Designing an antibody Fv against a thioredoxin family protein from Gammaproteobacteria

Target, a thioredoxin family protein from Gammaproteobacteria: MQAMTIGFNSEYAEEAPSLEEIEGLKGPVLLEFGAPWCGHCQAARDAIEDTMKSNADMAHIKVFDGKGKRLGRQFGVKLWPTLILLQDGQEVKRIVRFTSKVEVRELLAYCSVLSKP
Starting antibody Fv, VH then VL, each chain numbered sequentially from its first residue: VH: DVQLQESGPSLVKPSQTLSLTCSVTGDTDGVLYWSWIRKFPGNRLEYMGFVENADDTNYNPSLKSRISITRDTSKNQYYLDLNSVTTEDTATYYCANIDTGYWGQGTLVTVSA VL: DIVLTQSPATLSVTPGNSVSLSCRASQSVSKYLHWYQQKSHESPRLLIKYASTLESGIPSRFSGSGSGTDFTLSINSVETEDFGMYFCQQMYNGPLTFGGGTKLEIK

Computed backbone of the complex, before any changes:
């Protein structure tokens, strides 16, 4: 799947997966919207990276949002960064403009509770 | 598509505030960052800063004591105020959306006594 | 601040020949580098985004390559409308910065 890595994703993808491709995903996936020039996104990077070190098997989709970016419109993204936990292609929870790794850890804790068999 | 147009004075005296308006038309859905950029004599470009849809700002540190970028969404406009100008602020000023590549036509502002 | 150094400052070329313009960053900007063209009395025109992606409507004789700190804009078979200034811009970290430009002029 384009724009997806296992573990921390360090680069925004210009081309995003389609909504259909997202809805077909299995298991927990972290979906991130933003841009590298976004100040809030820059401030959040270390928190995401540190937390993903403890969740190295988790898939991470990282995509640009903005004008003409359909996936961000389909998820109703209004602010950057937006971090969405998906389970089996469905949104479970999101956080926006977070400032600490505590917020990211709490988001991903649903991932631990929702662990796959 | 988005169209941007700068307006304001072409001549400002030293120590005054330079105030410019960017008028925006077209489809702005998904445009989040509303920027000002200037081009000095000699072709040097300087990113000045932006205001975003939640009204947070990001300014070039070299200007942050003198710059203000604001918006009025009811008028589809955003603004540049640059305080305490000197002749070194003489430049062509552009409003732009750097993430989409849309630029205004630019307006030359001369700072002279 | 991330400094972008463009070279050469001026490049004289006969139409029909090919050229390469260099942009070097003082620290890695990954692939988040754009190339702009600016002709006299015009606004900058985006040519290449994210180091290598050709902007819609830009002729295929333009191409970009590189990542990290070293970037190249290539123009295959220069045409007379290509003369003007070329700027690189990093989109990686604030404040956003531009290179000093390369002037492409007729030989």
């Amino acid at each position: 799947m384009q724009a997806m890595t296992i573990g921390f994703n360090s680069e925004y993808a210009e081309e995003a997966p389609s909504l259909e491709e997202i809805e077909g995903l299995k298991g927990p996936v972290l979906l991130e919207f933003g841009a590298p020039w976004c100040g809030h996104c820059q401030a959040a990077r270390d928190a995401i990276e540190d937390t993903m070190k403890s969740n190295a098997d988790m898939a991470h989709i990282k995509v640009f949002d903005g004008k003409g970016k359909r996936l961000g419109r389909q998820f109703g993204v209004k602010l950057w960064p937006t971090l969405i936990l998906l389970q089996d292609g469905q949104e479970v929870k999101r956080i926006v403009r977070f400032t600490s790794k505590v917020e990211v850890r709490e988001l991903l804790a649903y991932c631990s509770v929702l662990s796959k068999p | 598509d988005v169209q941007l147009q700068e307006s304001g004075p072409s001549l400002v005296k030293p120590s005054q505030t330079l105030s410019l308006t960017c008028s925006v038309t077209g489809d702005t859905d998904g445009v989040l960052y509303w920027s000002w950029i200037r081009k000095f004599p000699g072709n040097r470009l300087e990113y000045m800063g932006f205001v975003e849809n939640a009204d947070d700002t990001n300014y070039n540190p070299s200007l942050k004591s003198r710059i203000s970028i604001t918006r009025d969404t009811s008028k589809n406009q955003y603004y540049l105020d640059l305080n305490s100008v000197t002749t070194e602020d003489t430049a062509t000023y552009y409003c732009a959306n750097i993430d989409t590549g849309y630029w205004g036509q630019g307006t030359l502002v001369t700072v002279s006594a | 601040d991330i400094v972008l150094t463009q070279s050469p400052a001026t490049l004289s070329v006969t139409p029909g020949n090919s050229v390469s313009l260099s942009c070097r960053a003082s620290q890695s900007v990954s692939k988040y580098l754009h190339w702009y063209q600016q002709k006299s009395h015009e606004s900058p025109r985006l040519l290449i985004k994210y180091a290598s992606t050709l902007e819609s409507g830009i002729p295929s004789r333009f191409s970009g390559s590189g990542s990290g700190t070293d970037f190249t804009l290539s123009i295959n078979s220069v045409e007379t409308e290509d003369f003007g200034m070329y700027f690189c811009q990093q989109m990686y970290n604030g404040p956003l910065t531009f290179g000093g430009g390369t002037k492409l002029e007729i030989k």

The structures here are computed models, and whether each change helps or hurts binding is likewise a computational prediction that no measurement has confirmed.

Trial 1 makes three replacements in the starting design, which serves as the first reference: Y to L at position 33 in VH CDR-H1, and K to R at position 31 and Y to L at position 32 in VL CDR-L1. The variant is predicted to bind far worse, and the reference stays. In the reference, VH Y33 lies against W37, C38 and W80 of the target. VL Y32 rests on Y12, P36 and F64 and its side chain hydrogen-bonds to the backbone of Y12, while VL K31 makes only light contact with E11 and Y12. The variant's new contacts cannot be read reliably. Leucine has neither the ring nor the hydroxyl of tyrosine, which probably hurts at one or both tyrosine sites.

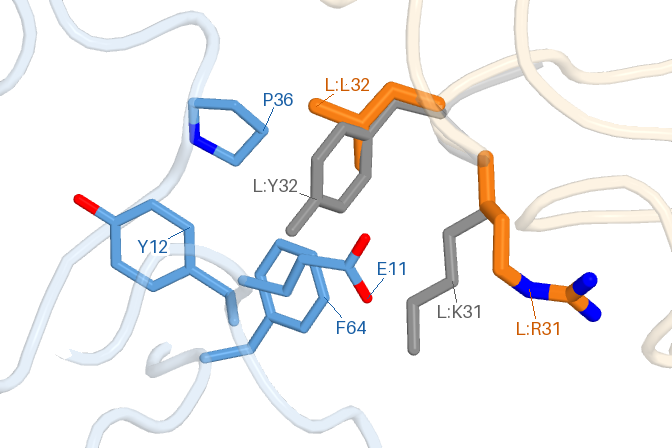
VL Y32L and K31R laid onto the earlier design's pose, near target E11, Y12, P36 and F64, with old side chains gray, new ones orange and target residues blue. In every panel, a dashed line is a polar contact in that particular model; the description keeps to bonds found in a majority of the models.

Trial 2 changes VH alone: G to Y at position 30 in CDR-H1, F to M at position 50 in CDR-H2 and D to T at position 99 in CDR-H3. The predicted effect is strongly negative, so the reference is unchanged. G30 shares a backbone-to-backbone hydrogen bond with target K67, D99 sits against W37, and F50 only grazes W37. The model gives no dependable placement for the replacements. A bulky tyrosine where glycine had no side chain may crowd the K67 site, though the three changes cannot be separated.

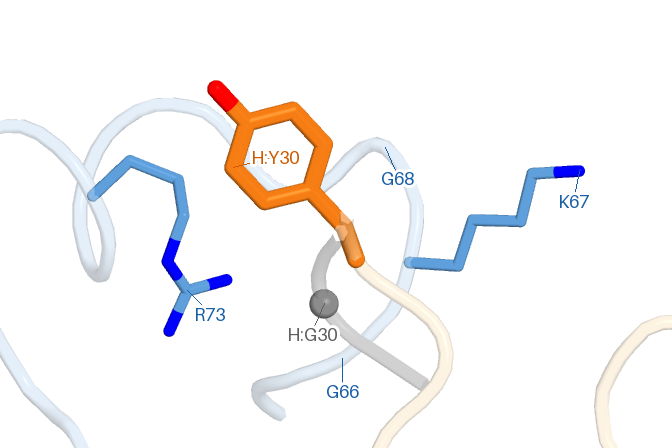
VH G30Y near target G66, K67, G68 and R73.

Trial 3 pairs two VL replacements, K to R at position 31 in CDR-L1 and G to M at position 94 in CDR-L3. This variant is a better predicted binder and becomes the reference. K31 had only light contact with E11 and Y12; R31 forms a salt bridge with E11, and its side chain hydrogen-bonds to the backbone of Y12. G94 was merely close to Q42, whereas M94 lies against W37. Both changes add contacts, and a greasy side chain beside a tryptophan is a plausible gain, but the trial does not show which replacement matters more.

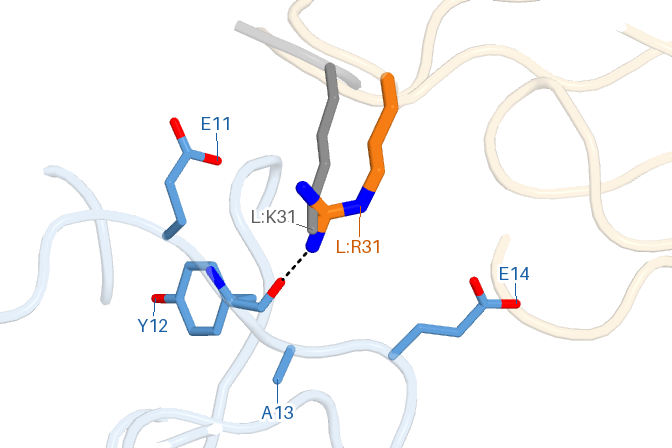
VL K31R near target E11, Y12, A13 and E14.

Trial 4 combines D to H at position 56 in VH CDR-H2, D to T at position 99 in VH CDR-H3 and R to E at position 31 in VL CDR-L1. It scores far below the reference in the predictions and is dropped. D56 hydrogen-bonds to target H40 and forms a salt bridge with R97, D99 touches W37, and R31 holds the contacts with E11 and Y12 described above. No trustworthy pose shows what replaces them. Charge is the likely problem: E31 would put a negative group near the negative E11, and H56 gives up the negative charge that faces R97.

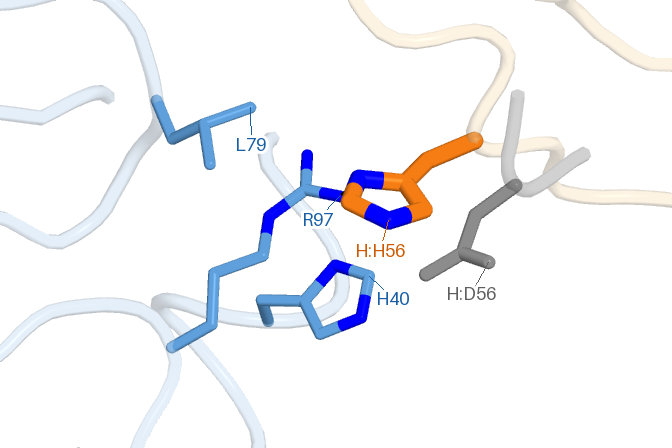
VH D56H near target H40, L79 and R97.

Trial 5 brings D to W at position 27 in VH CDR-H1 together with M to Q at position 91 in VL CDR-L3. Binding is predicted to be far worse, and the reference holds. D27 forms a salt bridge with target K67 and also hydrogen-bonds to it through its own backbone; M91 lies against W37. The new contacts are too uncertain to describe. Tryptophan carries no charge to pair with K67, which may account for part of the loss, but the share due to M91Q is unknown.

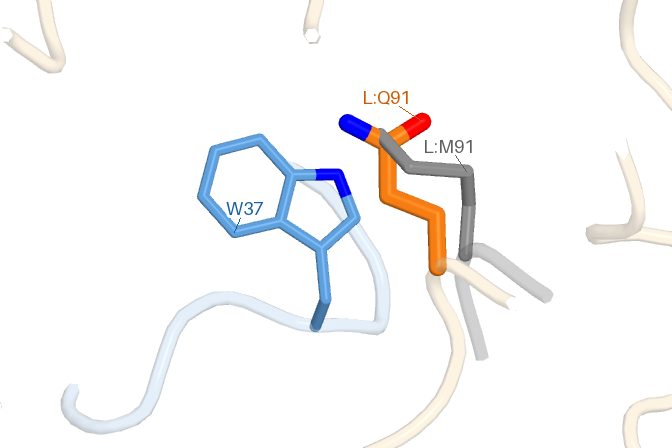
VL M91Q near target W37.

Trial 6 is a single replacement, E to D at position 52 in VH CDR-H2. The shorter acid is predicted to bind better, and this design is the new reference. Both E52 and D52 form a salt bridge with target R97, while D99 elsewhere in VH loses its contact with W37. The contacts therefore do not explain the gain; perhaps the same charge on a shorter side chain simply suits the site.

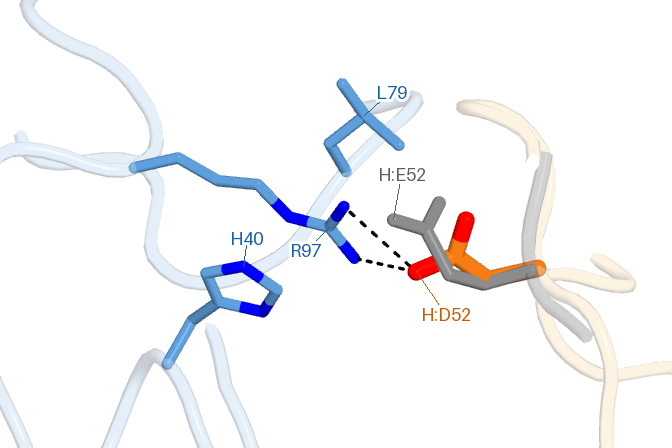
VH E52D near target H40, L79 and R97.

Trial 7 alters three VL positions: Y to I at 50 and T to H at 53, both in CDR-L2, and M to L at 94 in CDR-L3. The result is a poorer predicted binder, and the reference remains. I50 still covers E14 and F64, as Y50 did. H53 stays against E14 but loses the hydrogen bond that T53 made with it, and L94 has only slight contact with W37 where M94 lay against it. Elsewhere, VH D29 gains a backbone hydrogen bond to K67, VH N53 gains one to the backbone of K78, and VL Y32 settles on Y12. The weaker contacts at E14 and W37 probably outweigh these gains.

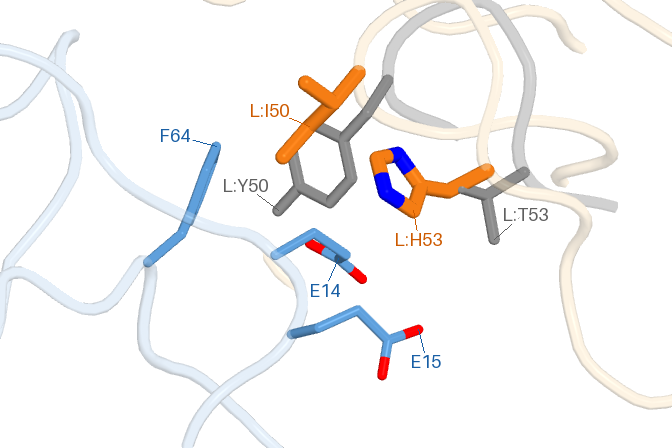
VL Y50I and T53H near target E14, E15 and F64.

Trial 8 tests D to N at position 56 in VH CDR-H2 with S to N at position 30 in VL CDR-L1. It scores below the reference in the predictions and is not kept. N56 loses the hydrogen bond to target H40 and the salt bridge with R97, keeping only faint contact with both. N30 stays at the edge of E11, much as S30 did, while VL Y32 loses a hydrogen bond to E11. Asparagine is close to aspartate in size but uncharged, so the missing charge opposite R97 is a likely cause.

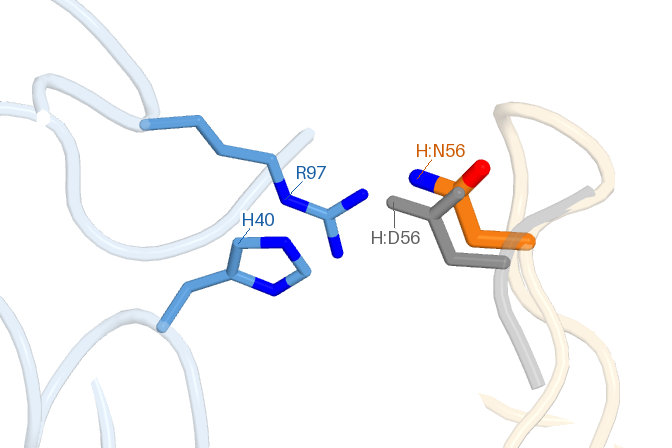
VH D56N near target H40 and R97.

Trial 9 joins T to I at position 28 in VH CDR-H1 and Y to K at position 92 in VL CDR-L3. The predicted effect is close to nil, and the reference is retained. Neither T28 nor I28 has a lasting contact with the target. Y92 only brushes P36, W37 and Q42, whereas K92 gains a backbone-to-backbone hydrogen bond with W37. Since the bond runs through the backbone, the lysine side chain itself may add little.

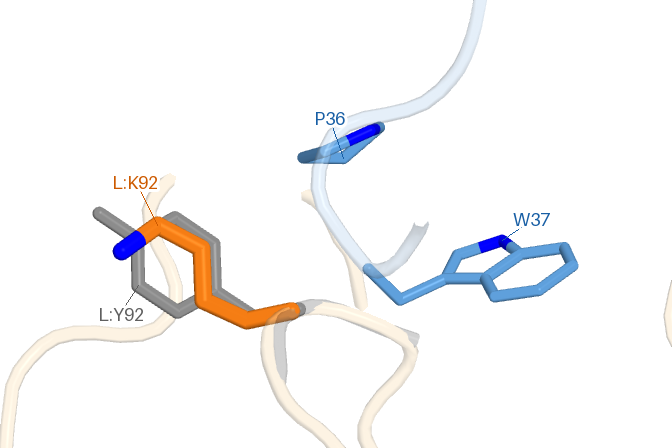
VL Y92K near target P36 and W37.

Trial 10 replaces D with P at position 27 in VH CDR-H1, and Y with Q at 50 and T with L at 53 in VL CDR-L2. The combination is predicted to bind worse, leaving the reference in place. P27 loses both the salt bridge and the backbone hydrogen bond to target K67. Q50 still covers E14 and F64 and adds a hydrogen bond to E14, but L53 gives up the one T53 made. VH N53 gains a hydrogen bond to the backbone of K78, and VL K49 a salt bridge with E14. Losing the negative charge opposite K67 is a plausible main cost, though not an isolated one.

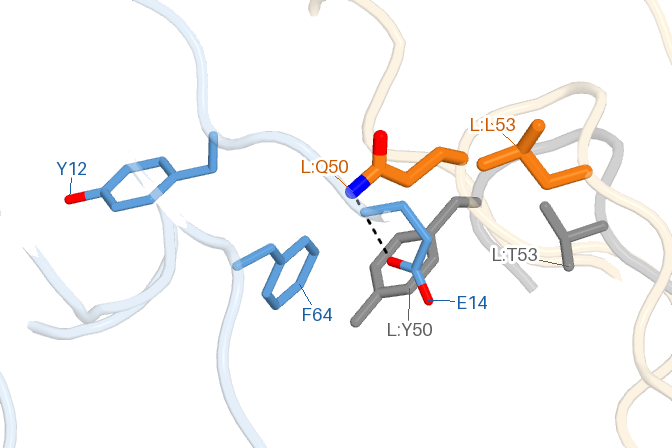
VL Y50Q and T53L near target Y12, E14 and F64.

Trial 11 sets D to G at position 52 and A to M at position 54, both in VH CDR-H2, beside Y to R at position 50 in VL CDR-L2. The variant is a much poorer predicted binder, and the reference stands. D52 pairs with target R97, A54 rests on L79, and Y50 covers E14 and F64. What the new residues do is unclear from the model. Glycine has no side chain to answer the charge of R97, which probably contributes.

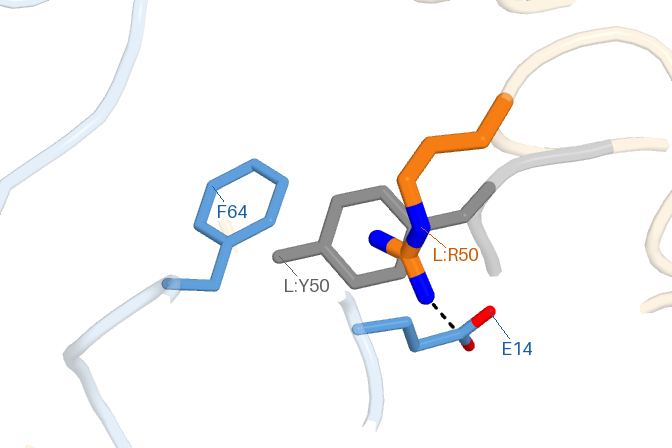
VL Y50R near target E14 and F64.

Trial 12 exchanges I for L at position 98 in VH CDR-H3 and Y for F at position 92 in VL CDR-L3. Predicted binding is worse, so neither is carried forward. I98 lies against target W37, while L98 has no lasting contact. F92 gains a backbone hydrogen bond to Q42. Leucine is as greasy as isoleucine, so the difference at position 98 is perhaps one of shape.

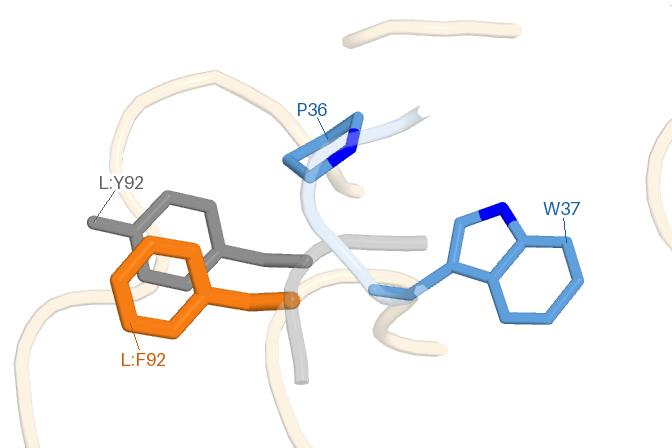
VL Y92F near target P36 and W37.

Trial 13 unites N to H at position 53 in VH CDR-H2 with S to D at 30 in CDR-L1 and Y to K at 92 in CDR-L3 of VL. The predicted effect is positive, and this becomes the reference. H53 lies against target K78, where N53 had only light contact with K78 and L79. K92 again makes its backbone-to-backbone hydrogen bond with W37, and D30 has no lasting contact. Meanwhile VH L32 and A54 both leave L79, and VL Y32 loses its hydrogen bond to E11. Histidine's larger ring may help at K78, but the contacts do not settle where the gain comes from.

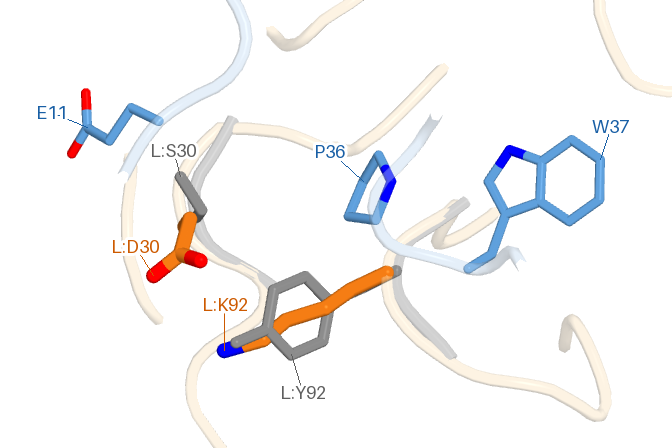
VL Y92K and S30D near target E11, P36 and W37.

Trial 14 stays within VH CDR-H1: D to S at position 27, D to E at 29 and Y to R at 33. It is predicted to bind far worse, and the reference does not move. D27 holds K67 as before, D29 sits loosely near K67 and R73, and Y33 lies against W37 and W80. The variant's own contacts are not modelled with confidence. Arginine lacks the aromatic ring that Y33 offers the two tryptophans, a likely part of the loss.

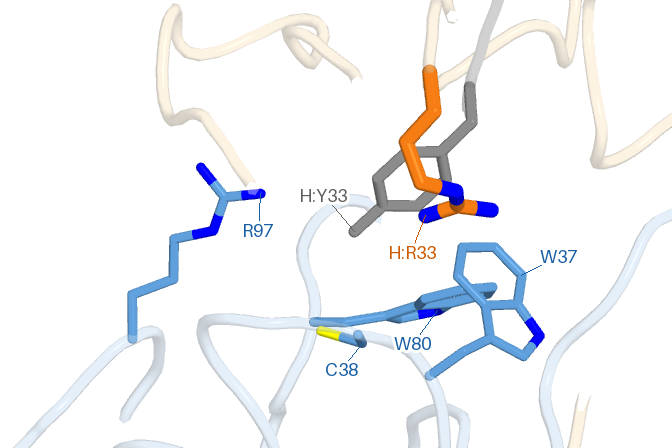
VH Y33R near target W37, C38, W80 and R97.

Trial 15 places G to Y at position 30 in VH CDR-H1, T to W at 100 in VH CDR-H3 and K to N at 49 in the VL framework. The variant scores far below the reference in the predictions and is set aside. Y30 loses the backbone bond to K67 and lies on R73. W100 makes a backbone hydrogen bond to K67 and rests on G68, but no longer covers K67 as T100 did. VH D27 loses both its bonds to K67, and V31 leaves it too. N49 has no lasting contact, and A54 regains L79. Two large side chains probably disturb the close fit around K67.

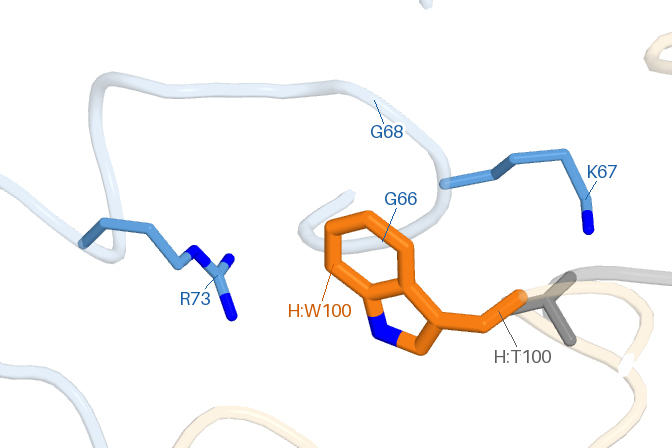
VH T100W near target G66, K67, G68 and R73.

The best design overall is the one from trial 13. It carries E52D and N53H in VH, and S30D, K31R, Y92K and G94M in VL. It is predicted to bind far better than the starting design, with moderate confidence in its modelled interface.

Best design, VH then VL: VH: DVQLQESGPSLVKPSQTLSLTCSVTGDTDGVLYWSWIRKFPGNRLEYMGFVDHADDTNYNPSLKSRISITRDTSKNQYYLDLNSVTTEDTATYYCANIDTGYWGQGTLVTVSA VL: DIVLTQSPATLSVTPGNSVSLSCRASQSVDRYLHWYQQKSHESPRLLIKYASTLESGIPSRFSGSGSGTDFTLSINSVETEDFGMYFCQQMKNMPLTFGGGTKLEIK

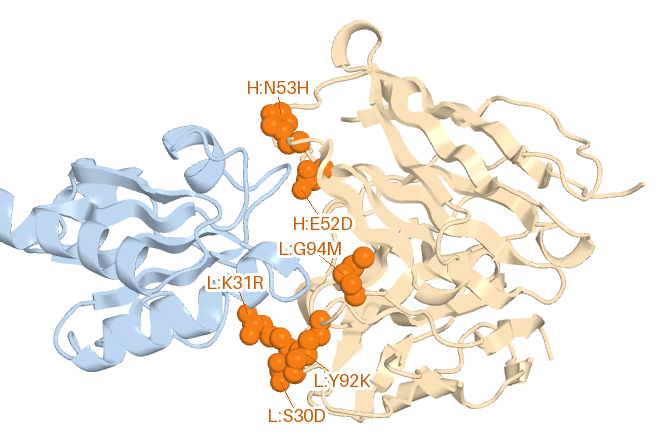
The whole final complex, with the target pale blue, the binder pale orange and the side chains that differ from the start as orange spheres.

The predictions favor a binder that answers this target's positive charges with acids and its tryptophans with greasy or aromatic side chains. In VH, keep D27 for K67: W, P and S all lose there, though always alongside other changes. Keep G30 small, since tyrosine loses in both its trials. Keep acids at 52 and 56 for R97; D over E at 52 is the one gain seen in isolation, while H and N at 56 lose in company. Y33 should stay aromatic for W37 and W80, and I98 appears to suit W37 better than leucine. In VL, M91, M94 and L96 give W37 a greasy surface. Arginine at 31 serves the acidic side of the target, pairing with E14 in the best model, and a glutamate there is best avoided. Y50 and T53 look worth keeping around E14 and F64, since every variant including a change at either does worse. Position 92 looks more tolerant, as lysine is neutral in one trial and part of a gain in another. The benefits of H53 and D30 remain unseparated.